# Swapping side chains on a minibinder for ribosomal protein bL21

A tyrosine right beside the N-terminus marks this site on bL21, a protein of the bacterial large ribosomal subunit. Around it lie strands and short loops carrying hydrophobic side chains, lysines and an arginine. Our 69-residue minibinder meets them with two helices and the loop between.

Target: MYAILNIGGKSYKISKDSEILVDLREAKEGEKLSFNTVTLFRDEKEIIVGTPYVDKIKVDAKVVDPLVKGEKQTVFKYKSKTNYRVKTGHRQKFTLIKITDIKAAKATAAAE

Starting binder: SYHRDRMIAMTMYRILTNMQPQSEEAMMEVLRDIAKVAKSRKTRRRMLKRMVRRMKDEKVREIMLRLLQ

Nothing here is measured: the structures are models, and each effect on binding is a computed judgment of the modelled interface. Every swap is in the binder, and each mutant is built from and compared with the template, the best design so far.

1. D33, in the binder's helix 2, hydrogen bonds to target Y2, forms a salt bridge with R42 and rests against I47. Does D33Y impair binding? Result: yes, binding is predicted to suffer. The tyrosine keeps only the I47 contact. A large neutral ring probably cannot replace a carboxylate that serves both a hydroxyl and a positive charge.

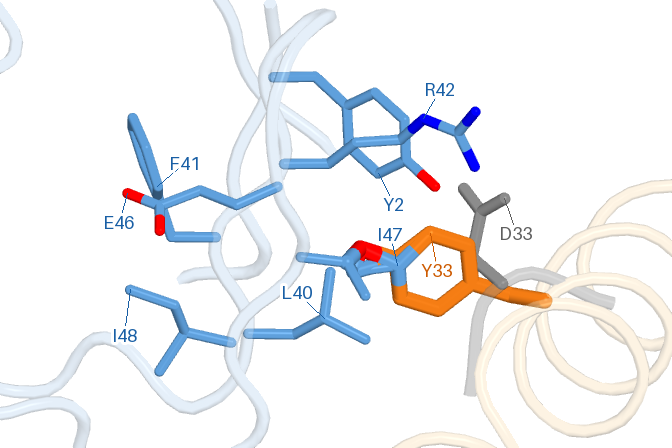
D33Y near target Y2, R42 and I47, with the old side chain gray, the new one orange and target residues blue. Each close-up shows one of several predicted models, with close polar atoms joined by dashes; a bond that most other predictions lack is treated as absent in the text.

2. N18, at the end of helix 1, touches target G9 and K10 and makes a backbone hydrogen bond with S11. Should N18S bind worse than the template? Result: no, it is expected to bind about the same, and N18 stays. Serine keeps the backbone bond and trades the packing for another hydrogen bond to S11, apparently an even exchange.

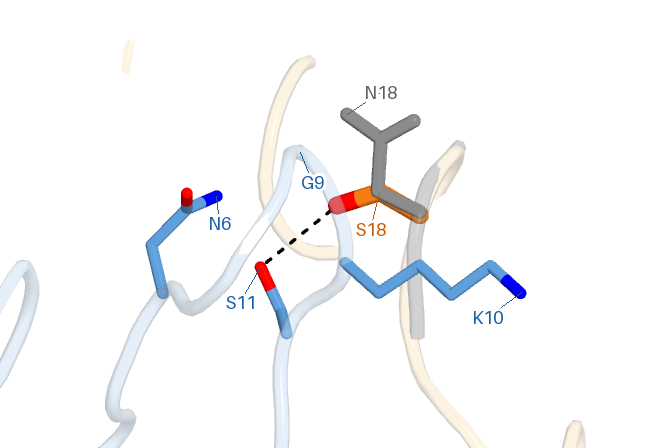
N18S beside target G9, K10 and S11.

3. V30, in helix 2, sits against target Y2 and I4. How would the binder fare with V30Y? Result: likely worse than the template. The ring reaches target I4 and L40 but leaves Y2, and binder T11 and I34 lose contacts. The space seems better suited to a compact side chain.

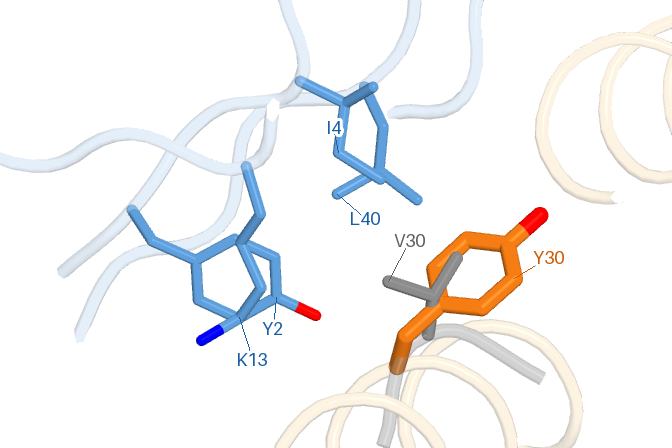
V30Y among target Y2, I4 and L40.

4. I15, in helix 1, contacts target I4 and T39, while loop residue M19 grazes I4 and S11. Do I15L and M19K together impair binding? Result: yes, the prediction is weaker binding. The pose shifts, with leucine against target I4, S11 and Y12 and lysine finding no steady partner. Binder T11 and N18 lose their hydrogen bonds to the target backbone, which may explain the decline, though either swap could be responsible.

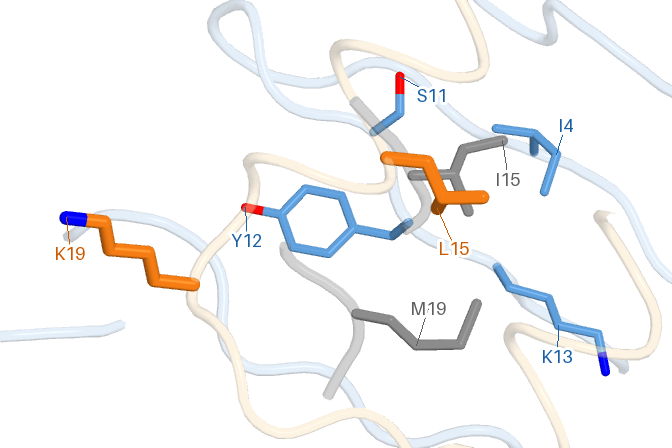
I15L and M19K near target I4, S11 and Y12, with the old binder laid onto the new pose.

5. A26, in helix 2, only brushes target K13. Should A26D bind worse than the template? Result: no, it is predicted to bind better, and it becomes the template. Aspartate forms a salt bridge with K13, and binder V30 picks up target L40. The gain probably comes from giving the lysine another oppositely charged neighbor.

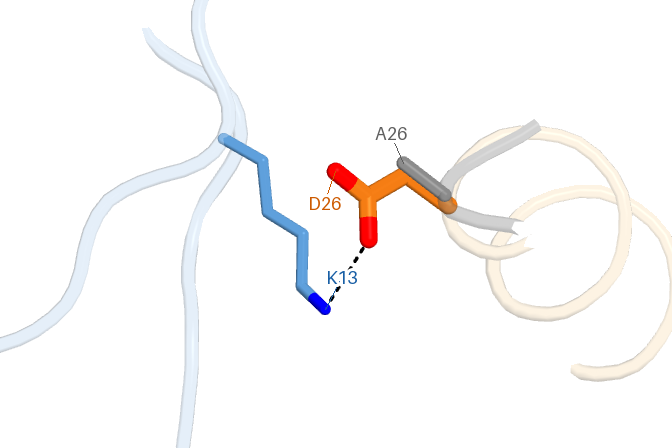
A26D next to target K13.

6. M12, in helix 1, has no steady contact with the target. How would M12L fare? Result: likely worse than the template. Leucine reaches target V49, but binder V30 loses target I4 and L40. The branched side chain may alter how the helices sit together, so a new contact need not be a net gain.

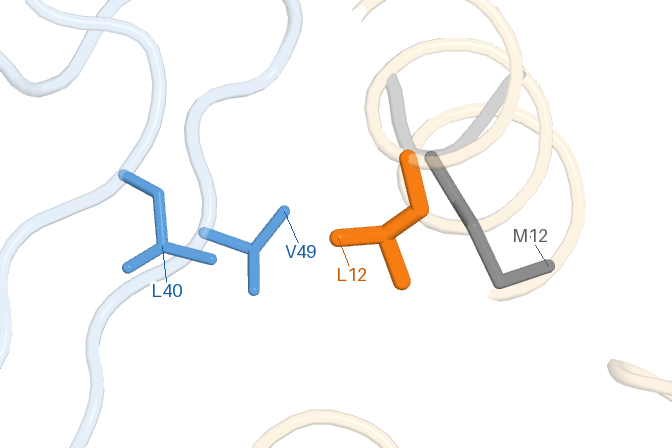
M12L near target L40 and V49.

7. T11, in helix 1, nestles against target T39, V49 and G50 and hydrogen bonds to the G50 backbone. K36, in helix 2, touches target I47, close to the like charge of R42. Do T11L and K36M impair binding? Result: yes, modelled binding weakens. Leucine contacts target L40 and V49 without the hydrogen bond, and methionine hardly reaches I47. Losing the threonine hydroxyl is a plausible cause, but the pair cannot be separated.

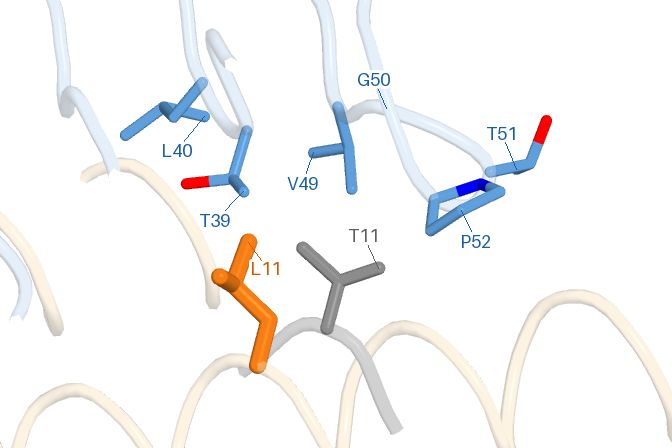
T11L near target T39, L40, V49 and G50.

8. Binder I15 leans on target I4 and T39, and M19 lightly touches I4 and S11. Should I15V with M19S bind worse than the template? Result: yes, far worse by prediction. Valine holds no steady contact and serine only skims target S11. The pose shifts, and binder T11 loses its bond to target G50. Shrinking both side chains may leave too little to seat helix 1.

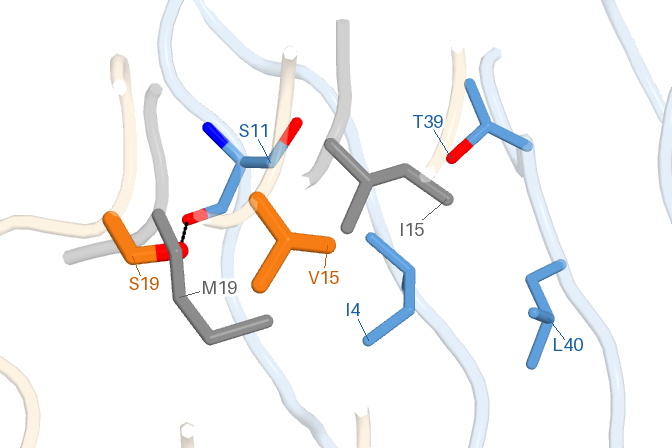
I15V and M19S near target I4, S11 and T39.

9. Binder D26 makes the salt bridge with target K13. How would D26N fare? Result: likely worse than the template. Asparagine still touches K13, but the bridge is gone, and binder V30 loses target I4 and L40. Since the two side chains have nearly the same shape, charge is probably what favors aspartate.

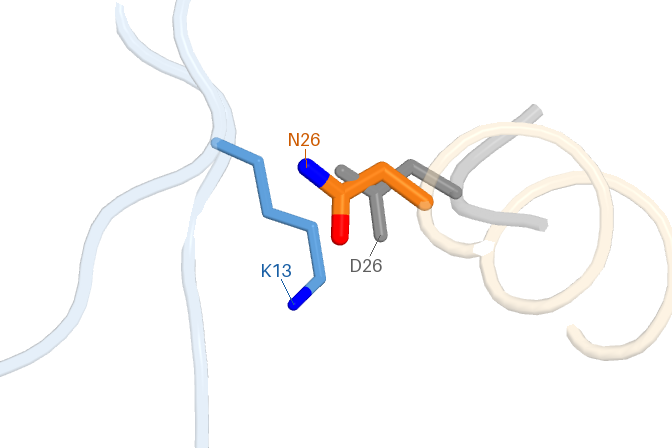
D26N next to target K13.

10. E29, in helix 2, touches target Y2 and also forms a salt bridge with K13, while binder K36 lies on target I47 near R42. Do E29S and K36R impair binding? Result: yes, a loss is predicted. Serine barely reaches its partners, and arginine leaves I47 while keeping a positive charge near R42. Either change could hurt.

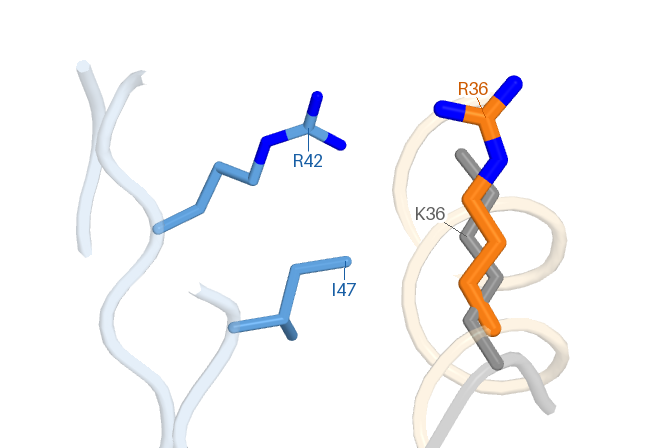
K36R near target R42 and I47.

11. Binder T11 hydrogen bonds to the backbone of target G50, and E29 pairs with target K13. Should T11D with E29M bind worse than the template? Result: yes, it is expected to be far worse. Aspartate only grazes the target from V49 to P52, and methionine keeps Y2 but makes no salt bridge. Both polar links vanish, and a charge may sit poorly beside V49, though neither swap can take the blame alone.

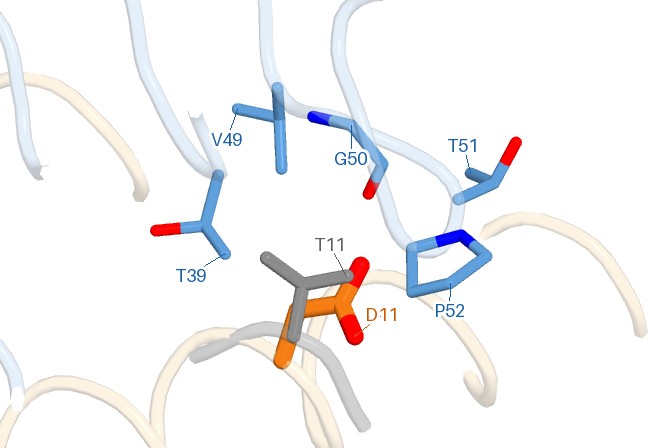
T11D near target V49, G50, T51 and P52.

12. Binder E29 rests on target Y2 while pairing with K13. How would E29F alone fare? Result: likely worse than the template. Phenylalanine lies against both residues but cannot form the salt bridge. This suggests that packing is no substitute for the negative charge.

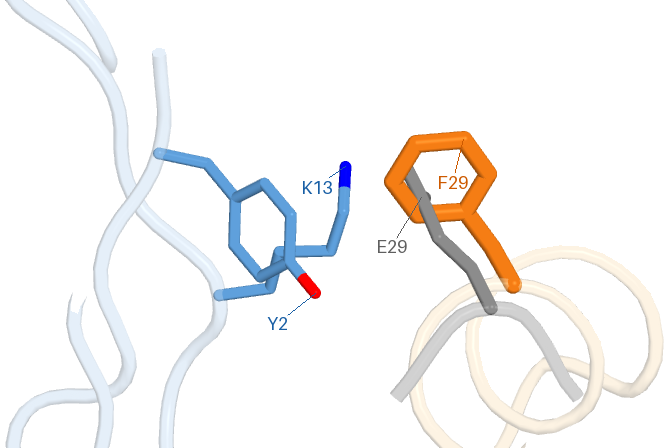
E29F beside target Y2 and K13.

13. Binder D33 links target Y2 and R42. Does D33K impair binding? Result: yes, predicted binding is far worse. The model no longer places the binder with confidence, so there are no new contacts to read. Repulsion from R42, in place of a salt bridge, is the likely reason.

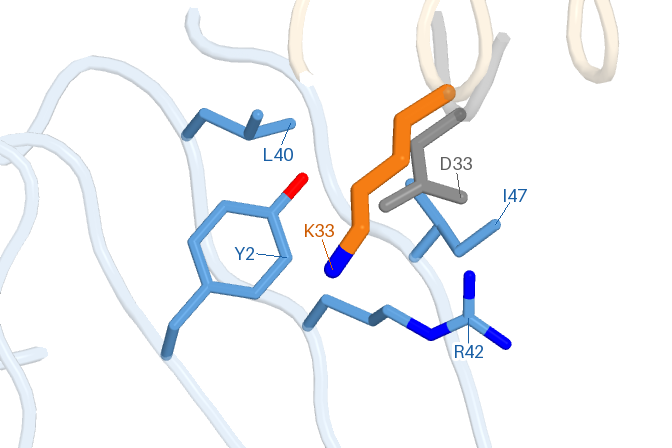
D33K near target Y2, R42 and I47, with the mutant laid onto the template's pose.

14. Binder I15 spans target I4 and T39. Should I15L on its own bind worse than the template? Result: yes, it is computed to be worse. Leucine keeps I4 but loses T39, and a new hydrogen bond from binder N18 to the target G9 backbone does not compensate. The two side chains are isomers, so the branching of isoleucine seems to matter.

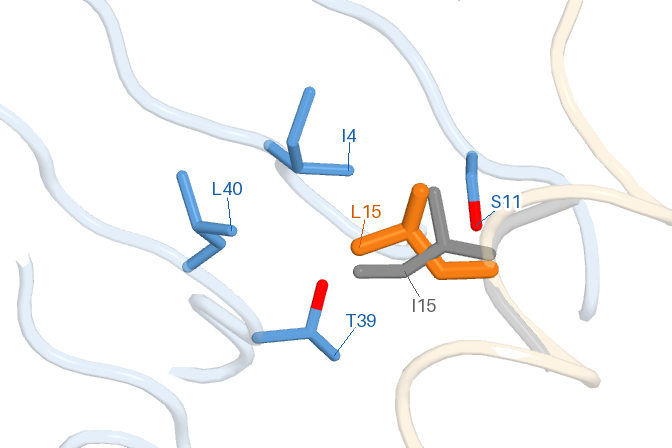
I15L near target I4, T39 and L40.

15. Binder I15 sits on target I4 and T39. Loop residue Q20 touches target K10 and Y12 and makes a backbone hydrogen bond with S11. How would I15R with Q20P fare? Result: likely far worse than the template. No reliable pose emerges. Arginine brings a charge into a largely hydrophobic spot and proline constrains the loop, but this mutant cannot tell those effects apart.

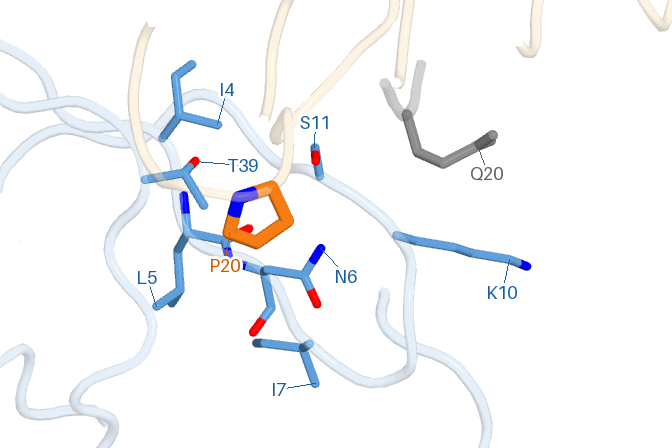
Q20P near target K10 and S11, with the mutant laid onto the template's pose.

16. Binder M19 grazes target I4 and S11, and D33 holds target Y2 and R42. Do M19A and D33N impair binding? Result: yes, the predicted loss is large, and the binder's placement becomes uncertain. Asparagine cannot make a salt bridge with R42, which fits the other losses at position 33, though M19A may contribute.

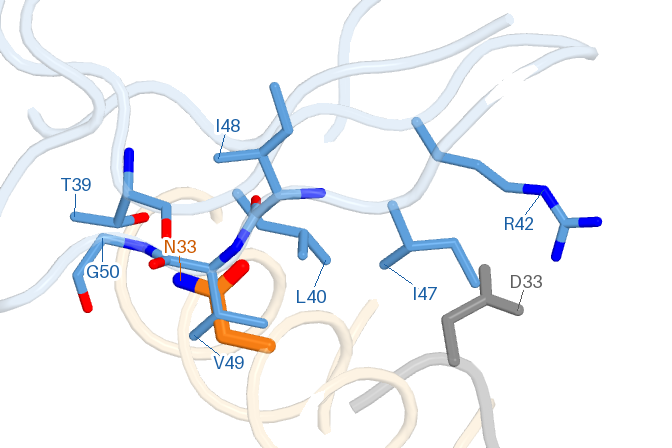
D33N near target L40, R42 and I47, with the mutant laid onto the template's pose.

17. Binder Q20 lies along target K10, S11 and Y12, and D26 pairs with target K13. Should Q20P with D26E bind worse than the template? Result: no, it is predicted to bind far better, and both swaps enter the template. Proline rests on Y12 without the backbone bond, and glutamate touches K13 without a clear salt bridge. In helix 1, T11, M12 and I15 gain target P52, V49 and L40, respectively. A stiffer loop or a more helix-friendly glutamate may seat the binder better, but neither swap is tested alone. Proline is evidently tolerated here, which casts suspicion on I15R in mutant 15.

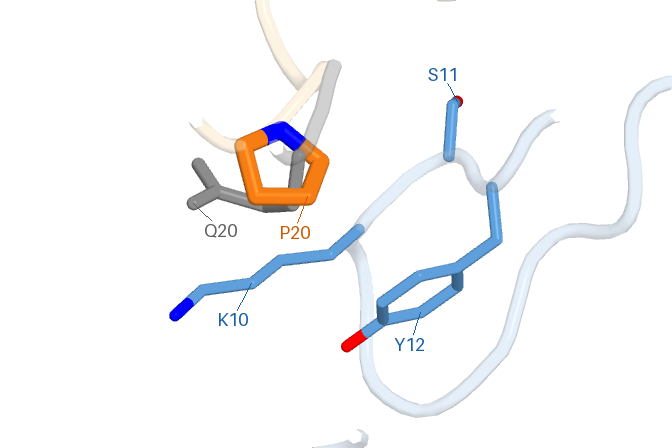
Q20P beside target K10, S11 and Y12.

18. Loop residue Q22 only brushes target K13, and binder K36 contacts target I47 near R42. How would Q22W with K36V fare? Result: likely on par with the template, so neither swap is kept. Tryptophan spreads over target I4, S11, Y12 and K13, and valine keeps I47 while removing the like charge. The contacts do not explain why this brings no gain.

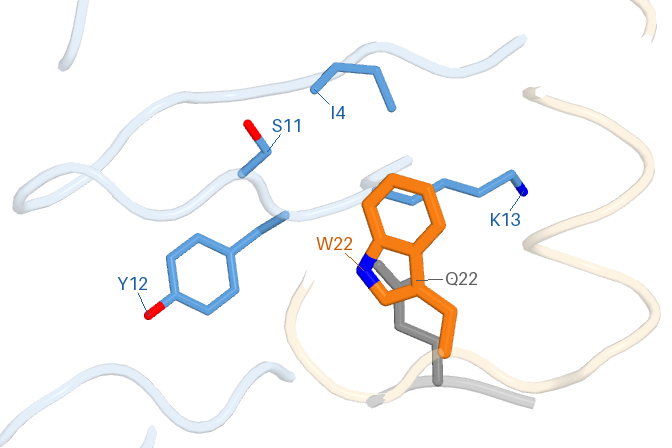
Q22W near target I4, S11, Y12 and K13.

19. R4, in helix 1, just reaches target T51, and binder P20 rests on target Y12. Do R4F and P20Q impair binding? Result: yes, modelled binding is far worse. Phenylalanine likewise hardly touches T51. Glutamine regains target K10 and the backbone bond with S11, yet binder T11, M12 and E29 lose target P52, V49 and Y2, respectively. This hints that proline helps position the helices, although R4F could also be costly.

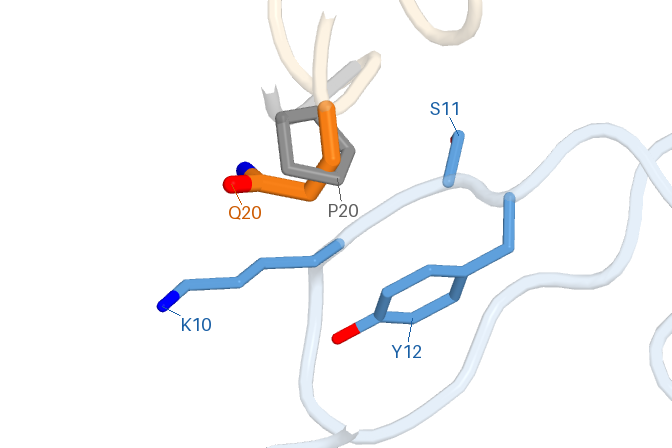
P20Q beside target K10, S11 and Y12.

The best design is mutant 17, which differs from the start by Q20P and A26E. It is predicted to bind far better than the starting binder, with a confidently modelled interface.

Final binder: SYHRDRMIAMTMYRILTNMPPQSEEEMMEVLRDIAKVAKSRKTRRRMLKRMVRRMKDEKVREIMLRLLQ

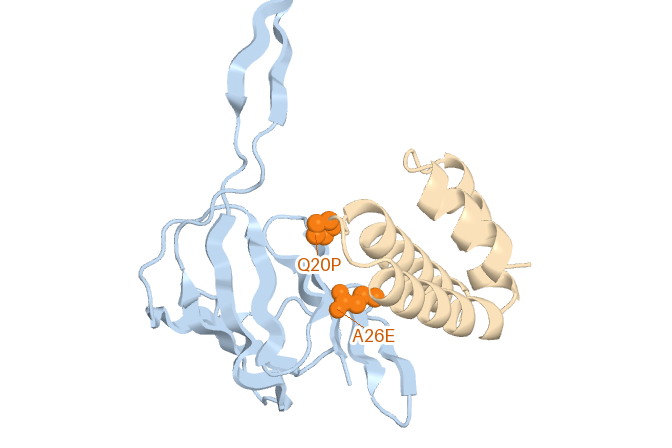
The final complex, with the target pale blue, the binder pale orange and the side chains that differ from the start as orange spheres.

So what does bL21 want? The predictions favor acidic side chains on helix 2: aspartate at 33 for target Y2 and R42, and glutamate at 29 with an acid at 26 for target K13. They favor closely fitting hydrophobic residues over target I4, T39 and L40, especially isoleucine at 15 and valine at 30. Threonine at 11 supplies a hydrogen bond to the target G50 backbone, and methionine is preferred to leucine at 12. Proline at 20 is favored in combination with glutamate at 26. Position 18 accepts serine, and positions 22 and 36 tolerate at least one joint change.

The predictions argue against removing or reversing the helix 2 acids, putting a bulky ring at 30, or reshaping position 15. On this surface, extra contacts alone are a poor guide to predicted binding.